The surface this binder covers lies near the N-terminus of a bacterial N-acetyltransferase. It is a patch of β-strand with exposed hydrophobic side chains, bordered by loops and a helix rich in acidic residues.

The target sequence: MDKHDEPIVYLTRVDIDQEELQRLFEAARGRRKVDFRPVLERSFTWVTAHARDQLVGFVNVAWDGGVHFFLLDTTVHPGWQRRGIGTRLVRNALDACRGAGEWIHVDFEPELTSFYHRAGFGPVAAAAIARIQ

The starting design, a 94-residue minibinder: MSEILIRFLNKSREIVKKGPKNVEEFKEGLRKLVNELAPKATMKEREFMLEKKYQLIKLYDELAKSGLSDEEKKEVLEKRLDKLEREIEEFAKQ

Predicted starting complex, target first:
Amino acid sequence: MDKHDEPIVYLTRVDIDQEELQRLFEAARGRRKVDFRPVLERSFTWVTAHARDQLVGFVNVAWDGGVHFFLLDTTVHPGWQRRGIGTRLVRNALDACRGAGEWIHVDFEPELTSFYHRAGFGPVAAAAIARIQ
Amino acid sequence: MSEILIRFLNKSREIVKKGPKNVEEFKEGLRKLVNELAPKATMKEREFMLEKKYQLIKLYDELAKSGLSDEEKKEVLEKRLDKLEREIEEFAKQ
Repeated sequence: MDKHDEPIVYLTRVDIDQEELQRLFEAARGRRKVDFRPVLERSFTWVTAHARDQLVGFVNVAWDGGVHFFLLDTTVHPGWQRRGIGTRLVRNALDACRGAGEWIHVDFEPELTSFYHRAGFGPVAAAAIARIQ
Repeated sequence: MSEILIRFLNKSREIVKKGPKNVEEFKEGLRKLVNELAPKATMKEREFMLEKKYQLIKLYDELAKSGLSDEEKKEVLEKRLDKLEREIEEFAKQ
């Protein structure tokens, strides 16, 4: 069966393996991220996408312990892109947060505006960032 | 009863009985098992197998750090697989 026909399973908050997650980040972004174990301990939730046993997508939801949530690290394996996996990850993450707070935020490069709009995010009047390195 | 999930259980029991050397060998055994069974599985069966795989791996890793003897670790894993059998029975009722 080719990849277009392969069913994708989405799971919420599974105890994902650190090395498996790092291999996804390396494939998609060219290098490893920081150790995610303490990150996930503090996260509100996360969603994973699986083609059979292969991890092919991931998104994280951080929170302040109150009503503000942050969608971070939306990642899809390069061999599995342009199949709606990213949209489905984000929608499932939003669904998992429904009723738990007031706002979920995401930062993204402008090229991704249509992607996040399709996933359920609306525009804001302004946003800003500052480097803290 | 799900024929696919019964195969998942039976092969998981074989993996535990063989006694993997470490968590990485246990993960590899379960990875191959899920890849073998998934093409013949429904979406709900795939979801179930993946969830249980991650639960079994977590338990194995905890046991590897526990100080228990190899026989005690195997006994705990075998009891967890007895629970998996009951979970498969409950799955079939849904």

The binder's third helix lies across the target's Val9, Leu11 and His50, while its second helix meets the target loop carrying Arg52 and Asp53. All structures and outcomes here are computed, with each edit judged by how a model rates the predicted interface, and nothing is measured. Each design is built on and compared with the reference, the best design so far.

What happens with M43R, in the third helix, where the binder's Met43 rests against the target's Pro7 and Val9? The design ranks far worse, and the model can no longer place the binder reliably. A charged guanidinium group is probably a poor substitute for methionine against these nonpolar side chains.

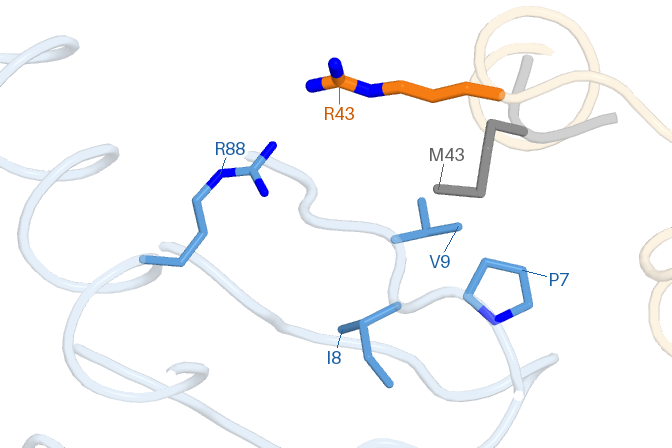
M43R near the target's Pro7, Ile8, Val9 and Arg88, with the old side chain gray, the new one orange and target residues blue. These views use one predicted model apiece and draw its polar contacts as dashes; a bond that most other predictions lack is treated as absent in the text.

How does A38V fare in the second helix, where the binder's Ala38 touches the target's Arg52? It is expected to hurt. Valine touches the same arginine, so the contacts offer no explanation, though a β-branched residue may fit less comfortably in this stretch of helix.

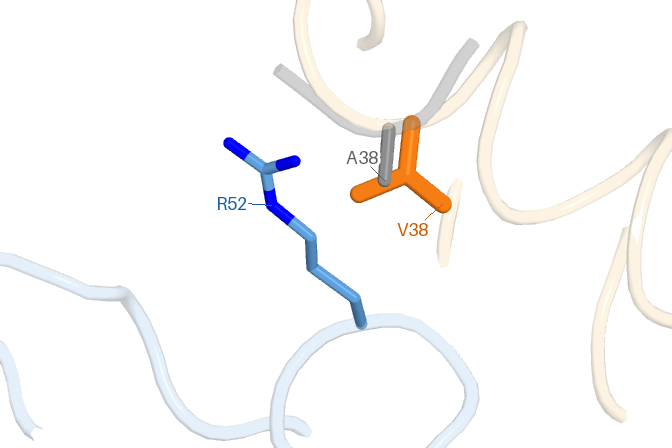
A38V beside the target's Arg52.

What about E51R, which reverses the charge of a third-helix residue lying against the target's Leu11? The modelled interface improves, and this design becomes the reference. Arg51 keeps the leucine contact and adds a hydrogen bond to the backbone of the target's Thr12. A positive charge also plausibly suits this acidic surface better than a negative one.

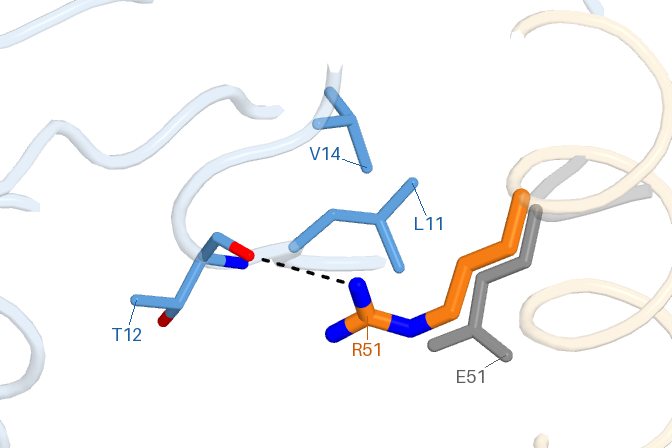
E51R with the target's Leu11, Thr12 and Val14.

Suppose R51F puts an aromatic ring in place of that arginine, with its links to the target's Leu11 and Thr12? The result is a much poorer predicted binder. Phenylalanine loses both contacts and touches the target's Val14 instead. Despite its hydrophobic neighbours, the position seems to prefer a flexible chain with a positive tip.

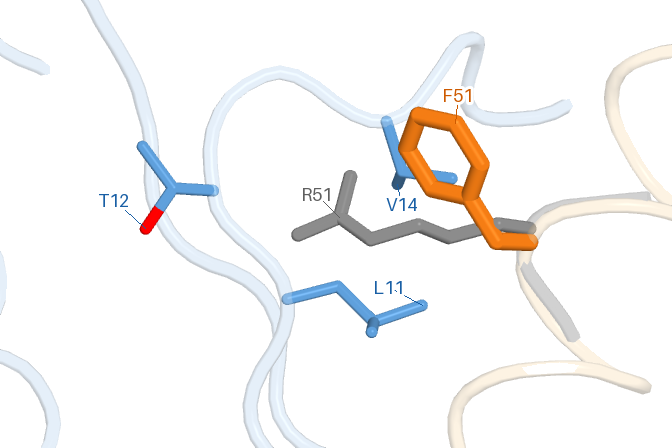
R51F with the target's Leu11, Thr12 and Val14.

What does E47Q do, removing the charge from a third-helix glutamate that lies over the target's Val9 and Leu11? The design ranks worse. Glutamine keeps both contacts and even hydrogen-bonds to the backbone of the target's Tyr10. Elsewhere, the binder's Lys53 settles against the target's Asp53, but its Arg51 leaves the target's Leu11. Perhaps the glutamate's charge helps position that arginine, one helical turn away.

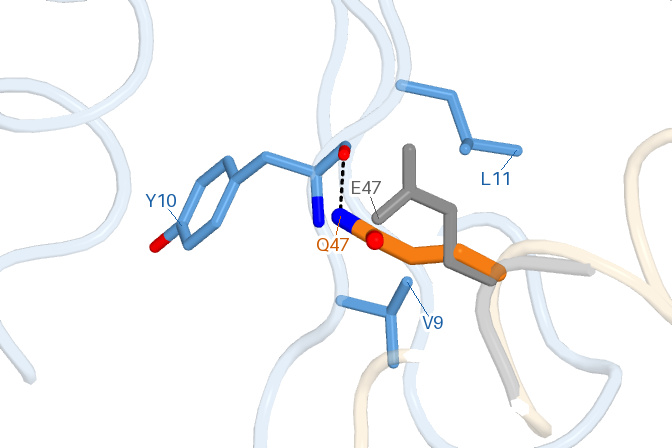
E47Q with the target's Val9, Tyr10 and Leu11.

And L50Q, at a third-helix leucine nestled among the target's Val9, Leu11 and His50? The modelled interface deteriorates sharply, leaving no dependable binding arrangement. The likely cost is burying a polar amide in the hydrophobic centre of the site.

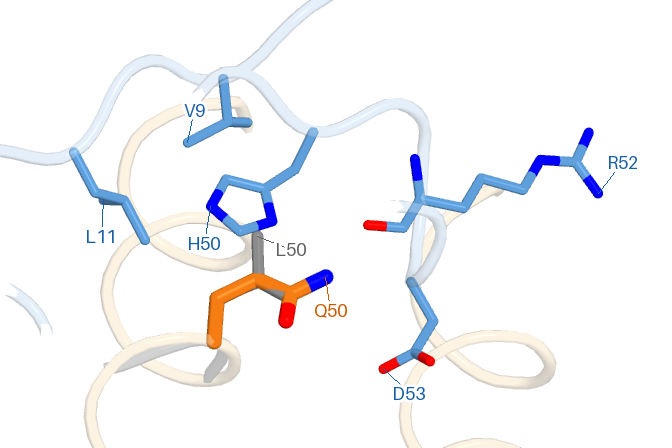
L50Q, overlaid on the earlier design's pose, with the target's Val9, Leu11, His50, Arg52 and Asp53.

How do R31Y, L50V and K53N behave together? The binder's Arg31 touches the target's Asp53, its Lys53 forms a salt bridge to that same aspartate, and its Leu50 fills the central patch. The combination is expected to reduce affinity greatly, and the binder's position becomes uncertain. Two positive charges leave an acidic neighbourhood while the central side chain shrinks, so any of the three edits could be responsible.

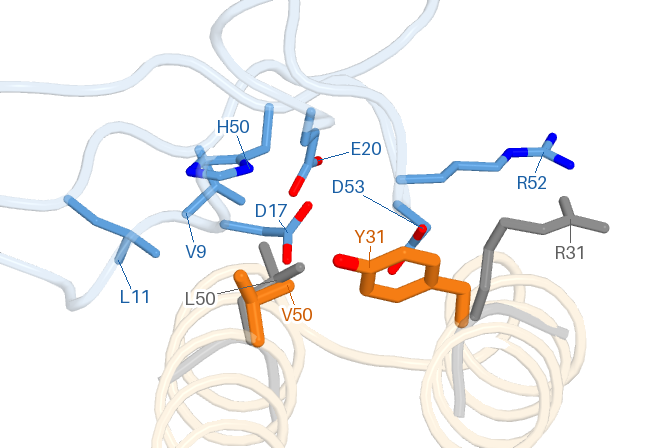
L50V and R31Y, overlaid on the earlier design's pose, near target residues including Val9, Leu11, His50 and Asp53.

What comes of combining K27H, L50F and R51Q? In the reference, Lys27 of the second helix pairs with the target's Asp17, Leu50 occupies the centre, and Arg51 reaches the target's Leu11 and Thr12. This design ranks far worse and has no trustworthy docked structure. A ring may crowd the centre, and losing two positive charges may matter too, but the effects cannot be separated.

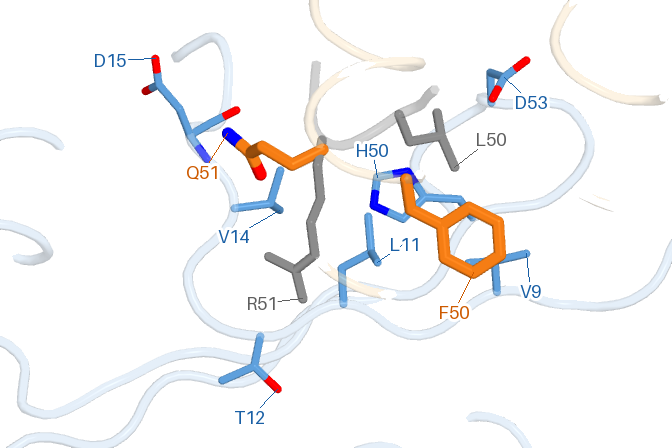
L50F and R51Q near target residues including Val9, Leu11, Thr12 and His50.

Where does L50K lead, putting lysine in place of the leucine that contacts the target's Val9, Leu11 and His50? To a far poorer predicted binder, which the model cannot dock with any certainty. However acidic the surroundings, this spot appears to tolerate a charge no better than it does an amide.

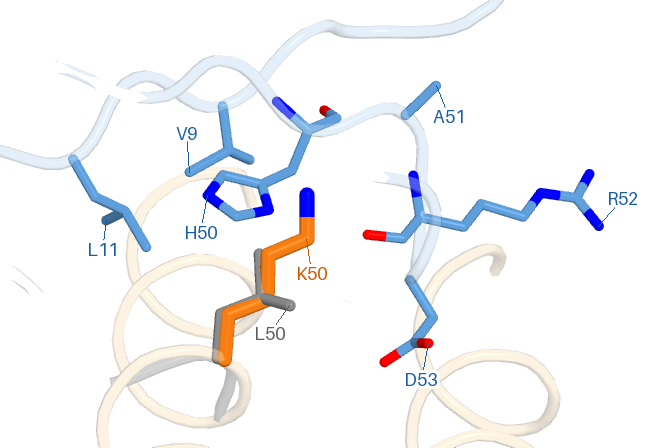
L50K, overlaid on the earlier design's pose, with target residues including Val9, Leu11 and His50.

What if V34I, P39D and E47Q come together? In the second helix, Val34 touches the target's Asp53 and Pro39 its Arg52, while the binder's Glu47 covers the target's Val9 and Leu11. The ranking is essentially unchanged. Ile34 keeps its contact, Asp39 forms a salt bridge with the target's Arg52, and the binder's Asn35 gains a backbone hydrogen bond to that arginine. Gln47 again bonds to the target's Tyr10 backbone. Since E47Q alone ranks worse, the other edits may be offsetting it.

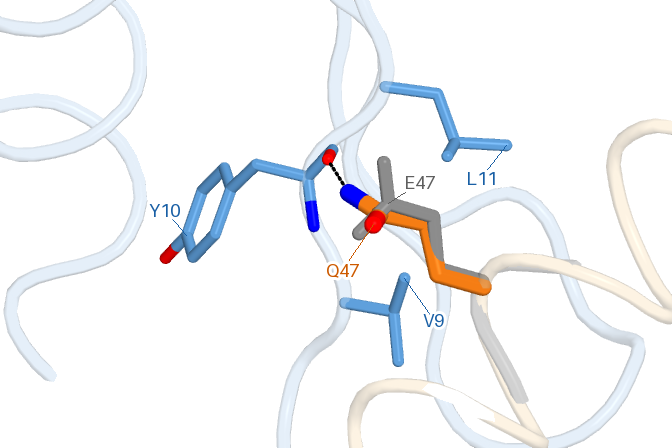
E47Q with the target's Val9, Tyr10 and Leu11.

What follows from L50M, Y54R and K58E, all along the third helix? Besides the central leucine, these replace Tyr54, which contacts the target's Val14, Asp15, Ile16 and His50 and hydrogen-bonds to its Glu20, and Lys58, which pairs with the target's Asp15. The edits are expected to hurt badly, and no reliable complex emerges. Removing a broad aromatic contact and setting glutamate opposite aspartate are both plausible causes, though no edit is isolated.

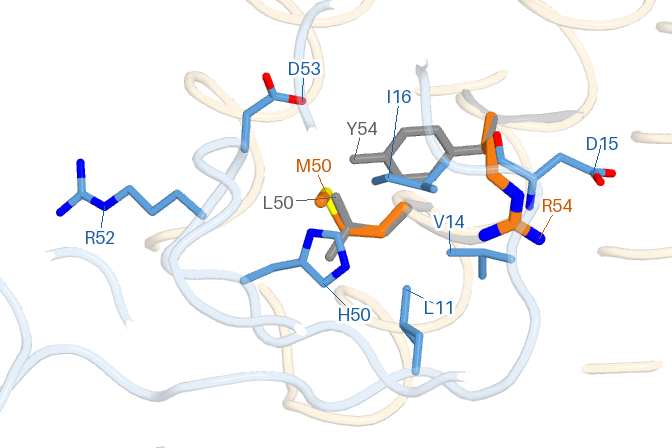
Y54R and L50M, overlaid on the earlier design's pose, near target residues including Leu11, Val14, Asp15, Ile16 and His50.

How does the interface respond to E47D, which keeps the charge but shortens the side chain lying on the target's Val9 and Leu11? It deteriorates severely in the model, and the binder's placement is left in doubt. Aspartate probably offers less hydrocarbon to those residues and brings its charge closer to them, and it is also a weaker helix former. Taken with E47Q, this suggests that both length and charge count.

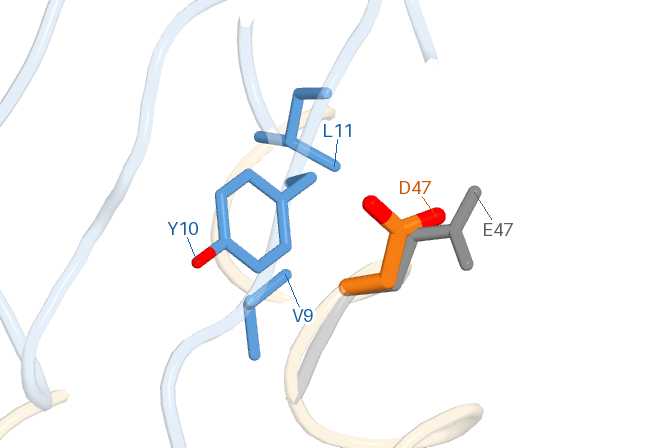
E47D, overlaid on the earlier design's pose, with the target's Val9, Tyr10 and Leu11.

What about R51K, exchanging one basic residue for another where arginine meets the target's Leu11 and Thr12? The design ranks about level with the reference, which stays in place. Lysine keeps the leucine contact but lacks the hydrogen bond to Thr12. That bond therefore looks dispensable, and a long, positive side chain is the likelier source of the earlier gain.

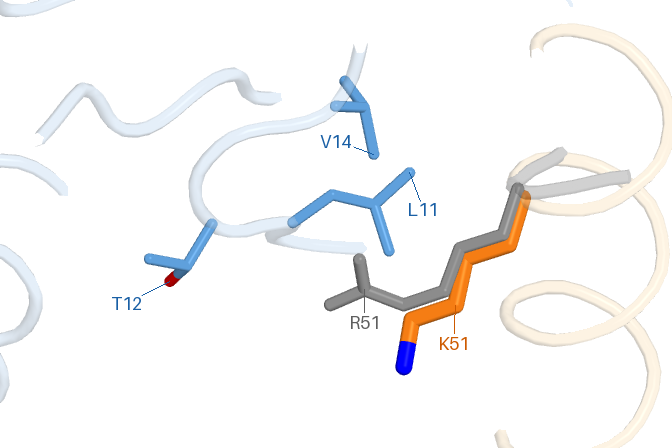
R51K with the target's Leu11, Thr12 and Val14.

What is the effect of N35D, P39D and I88V? The binder's Asn35 hydrogen-bonds to the backbone of the target's Asp53, Pro39 touches the target's Arg52, and Ile88, in the fourth helix, has no lasting contact. Predicted affinity hardly moves. Both new aspartates form salt bridges with Arg52, Asp35 adds a backbone hydrogen bond to it, and Val88 stays clear of the target. However, Asp35 also sits against the target's Asp53, and the binder's Arg46 now lies near Arg52, so like charges may cancel the new attractions.

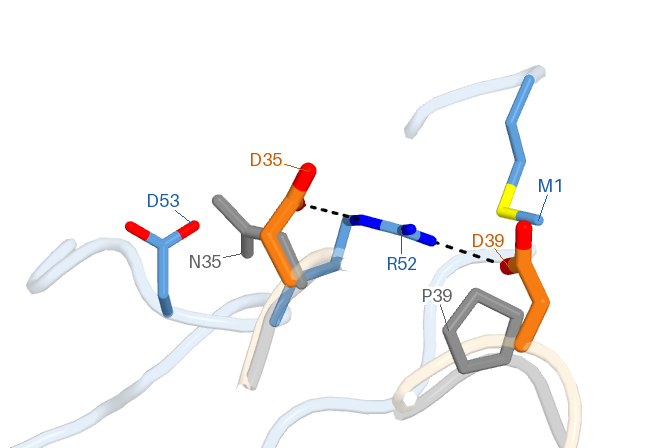
N35D and P39D with the target's Met1, Arg52 and Asp53.

What does E28R do, reversing a second-helix charge that has no regular partner on the target? The modelled interface is about as good as before. Arg28 finds no partner either, while the binder's Arg31 gains a salt bridge to the target's Asp53 but also comes near the target's Arg23. Extra positive charge seems to offer little by itself.

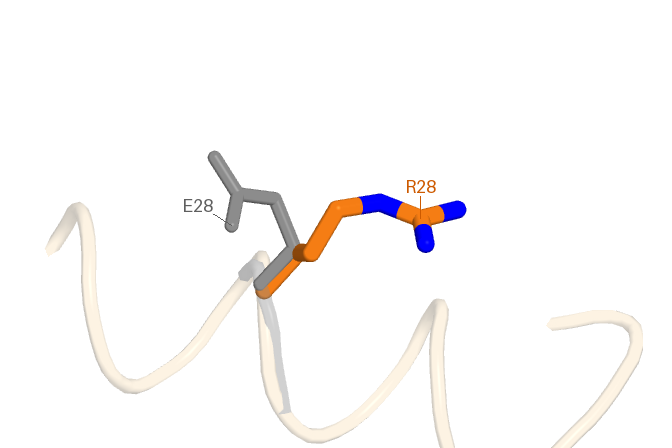
E28R, with no target residue close enough to be drawn.

How does V34I fare alone, adding one carbon to the side chain that touches the target's Asp53? It gives a better predicted binder and becomes the reference. Isoleucine has the same partner, so the contacts do not explain the gain, though it may fill the space more snugly. The result supports the idea that it offset E47Q earlier.

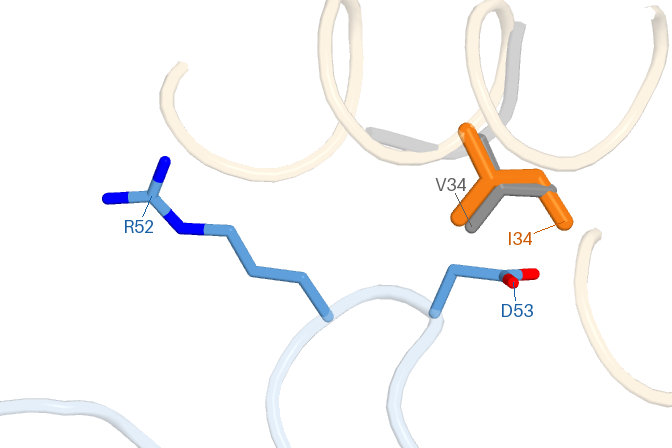
V34I with the target's Arg52 and Asp53.

And what of S12L, A38S and D61K together? Ala38 touches the target's Arg52, while Ser12 in the first helix and Asp61 in the third make no sustained contact with the target. The set is expected to enhance affinity, and it becomes the reference. Leu12 remains away from the interface, Ser38 still touches Arg52, and Lys61 forms salt bridges with the target's Asp17 and Glu19. The binder's Lys27 also reaches Glu19, and its Lys53 gains the target's Glu20 and the backbone of Asp53, while its Glu47, Arg51 and Lys58 each give up some packing. Better charge matching is a plausible reason, but no single edit can take the credit.

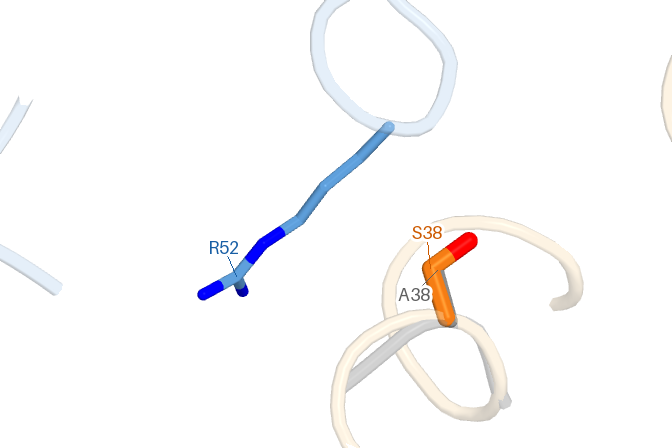
A38S beside the target's Arg52.

This last design is the best overall. It carries S12L, V34I, A38S, E51R and D61K, ranks far better than the start, and has a confidently predicted interface.

Its sequence: MSEILIRFLNKLREIVKKGPKNVEEFKEGLRKLINELSPKATMKEREFMLRKKYQLIKLYKELAKSGLSDEEKKEVLEKRLDKLEREIEEFAKQ

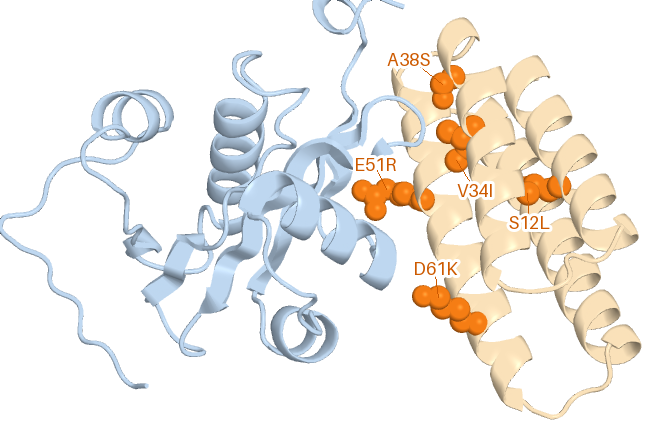
The final complex, with the target pale blue, the binder pale orange and the side chains that differ from the start as orange spheres.

So what does this target want from a binder? The predictions favor a third helix that covers the target's Pro7, Val9, Leu11 and His50 with Met43, Leu50 and the full length of Glu47. Position 51 does best with arginine or lysine. The binder's Tyr54 spans the adjoining loop and bonds to the target's Glu20, though it is never changed alone.

Around that core, the predictions favor lysines at binder positions 27, 53, 58 and 61, facing the target's Asp15, Asp17, Glu19, Glu20 and Asp53, although the evidence comes from contacts and combined edits. Against the target's Arg52–Asp53 loop, they favor isoleucine at binder position 34 and a small residue at 38.

The things to avoid are a charge or an amide at 50, arginine at 43, a shortened or neutralized side chain at 47, phenylalanine at 51 and valine at 38. Added hydrogen bonds and salt bridges do not by themselves guarantee a better predicted binder.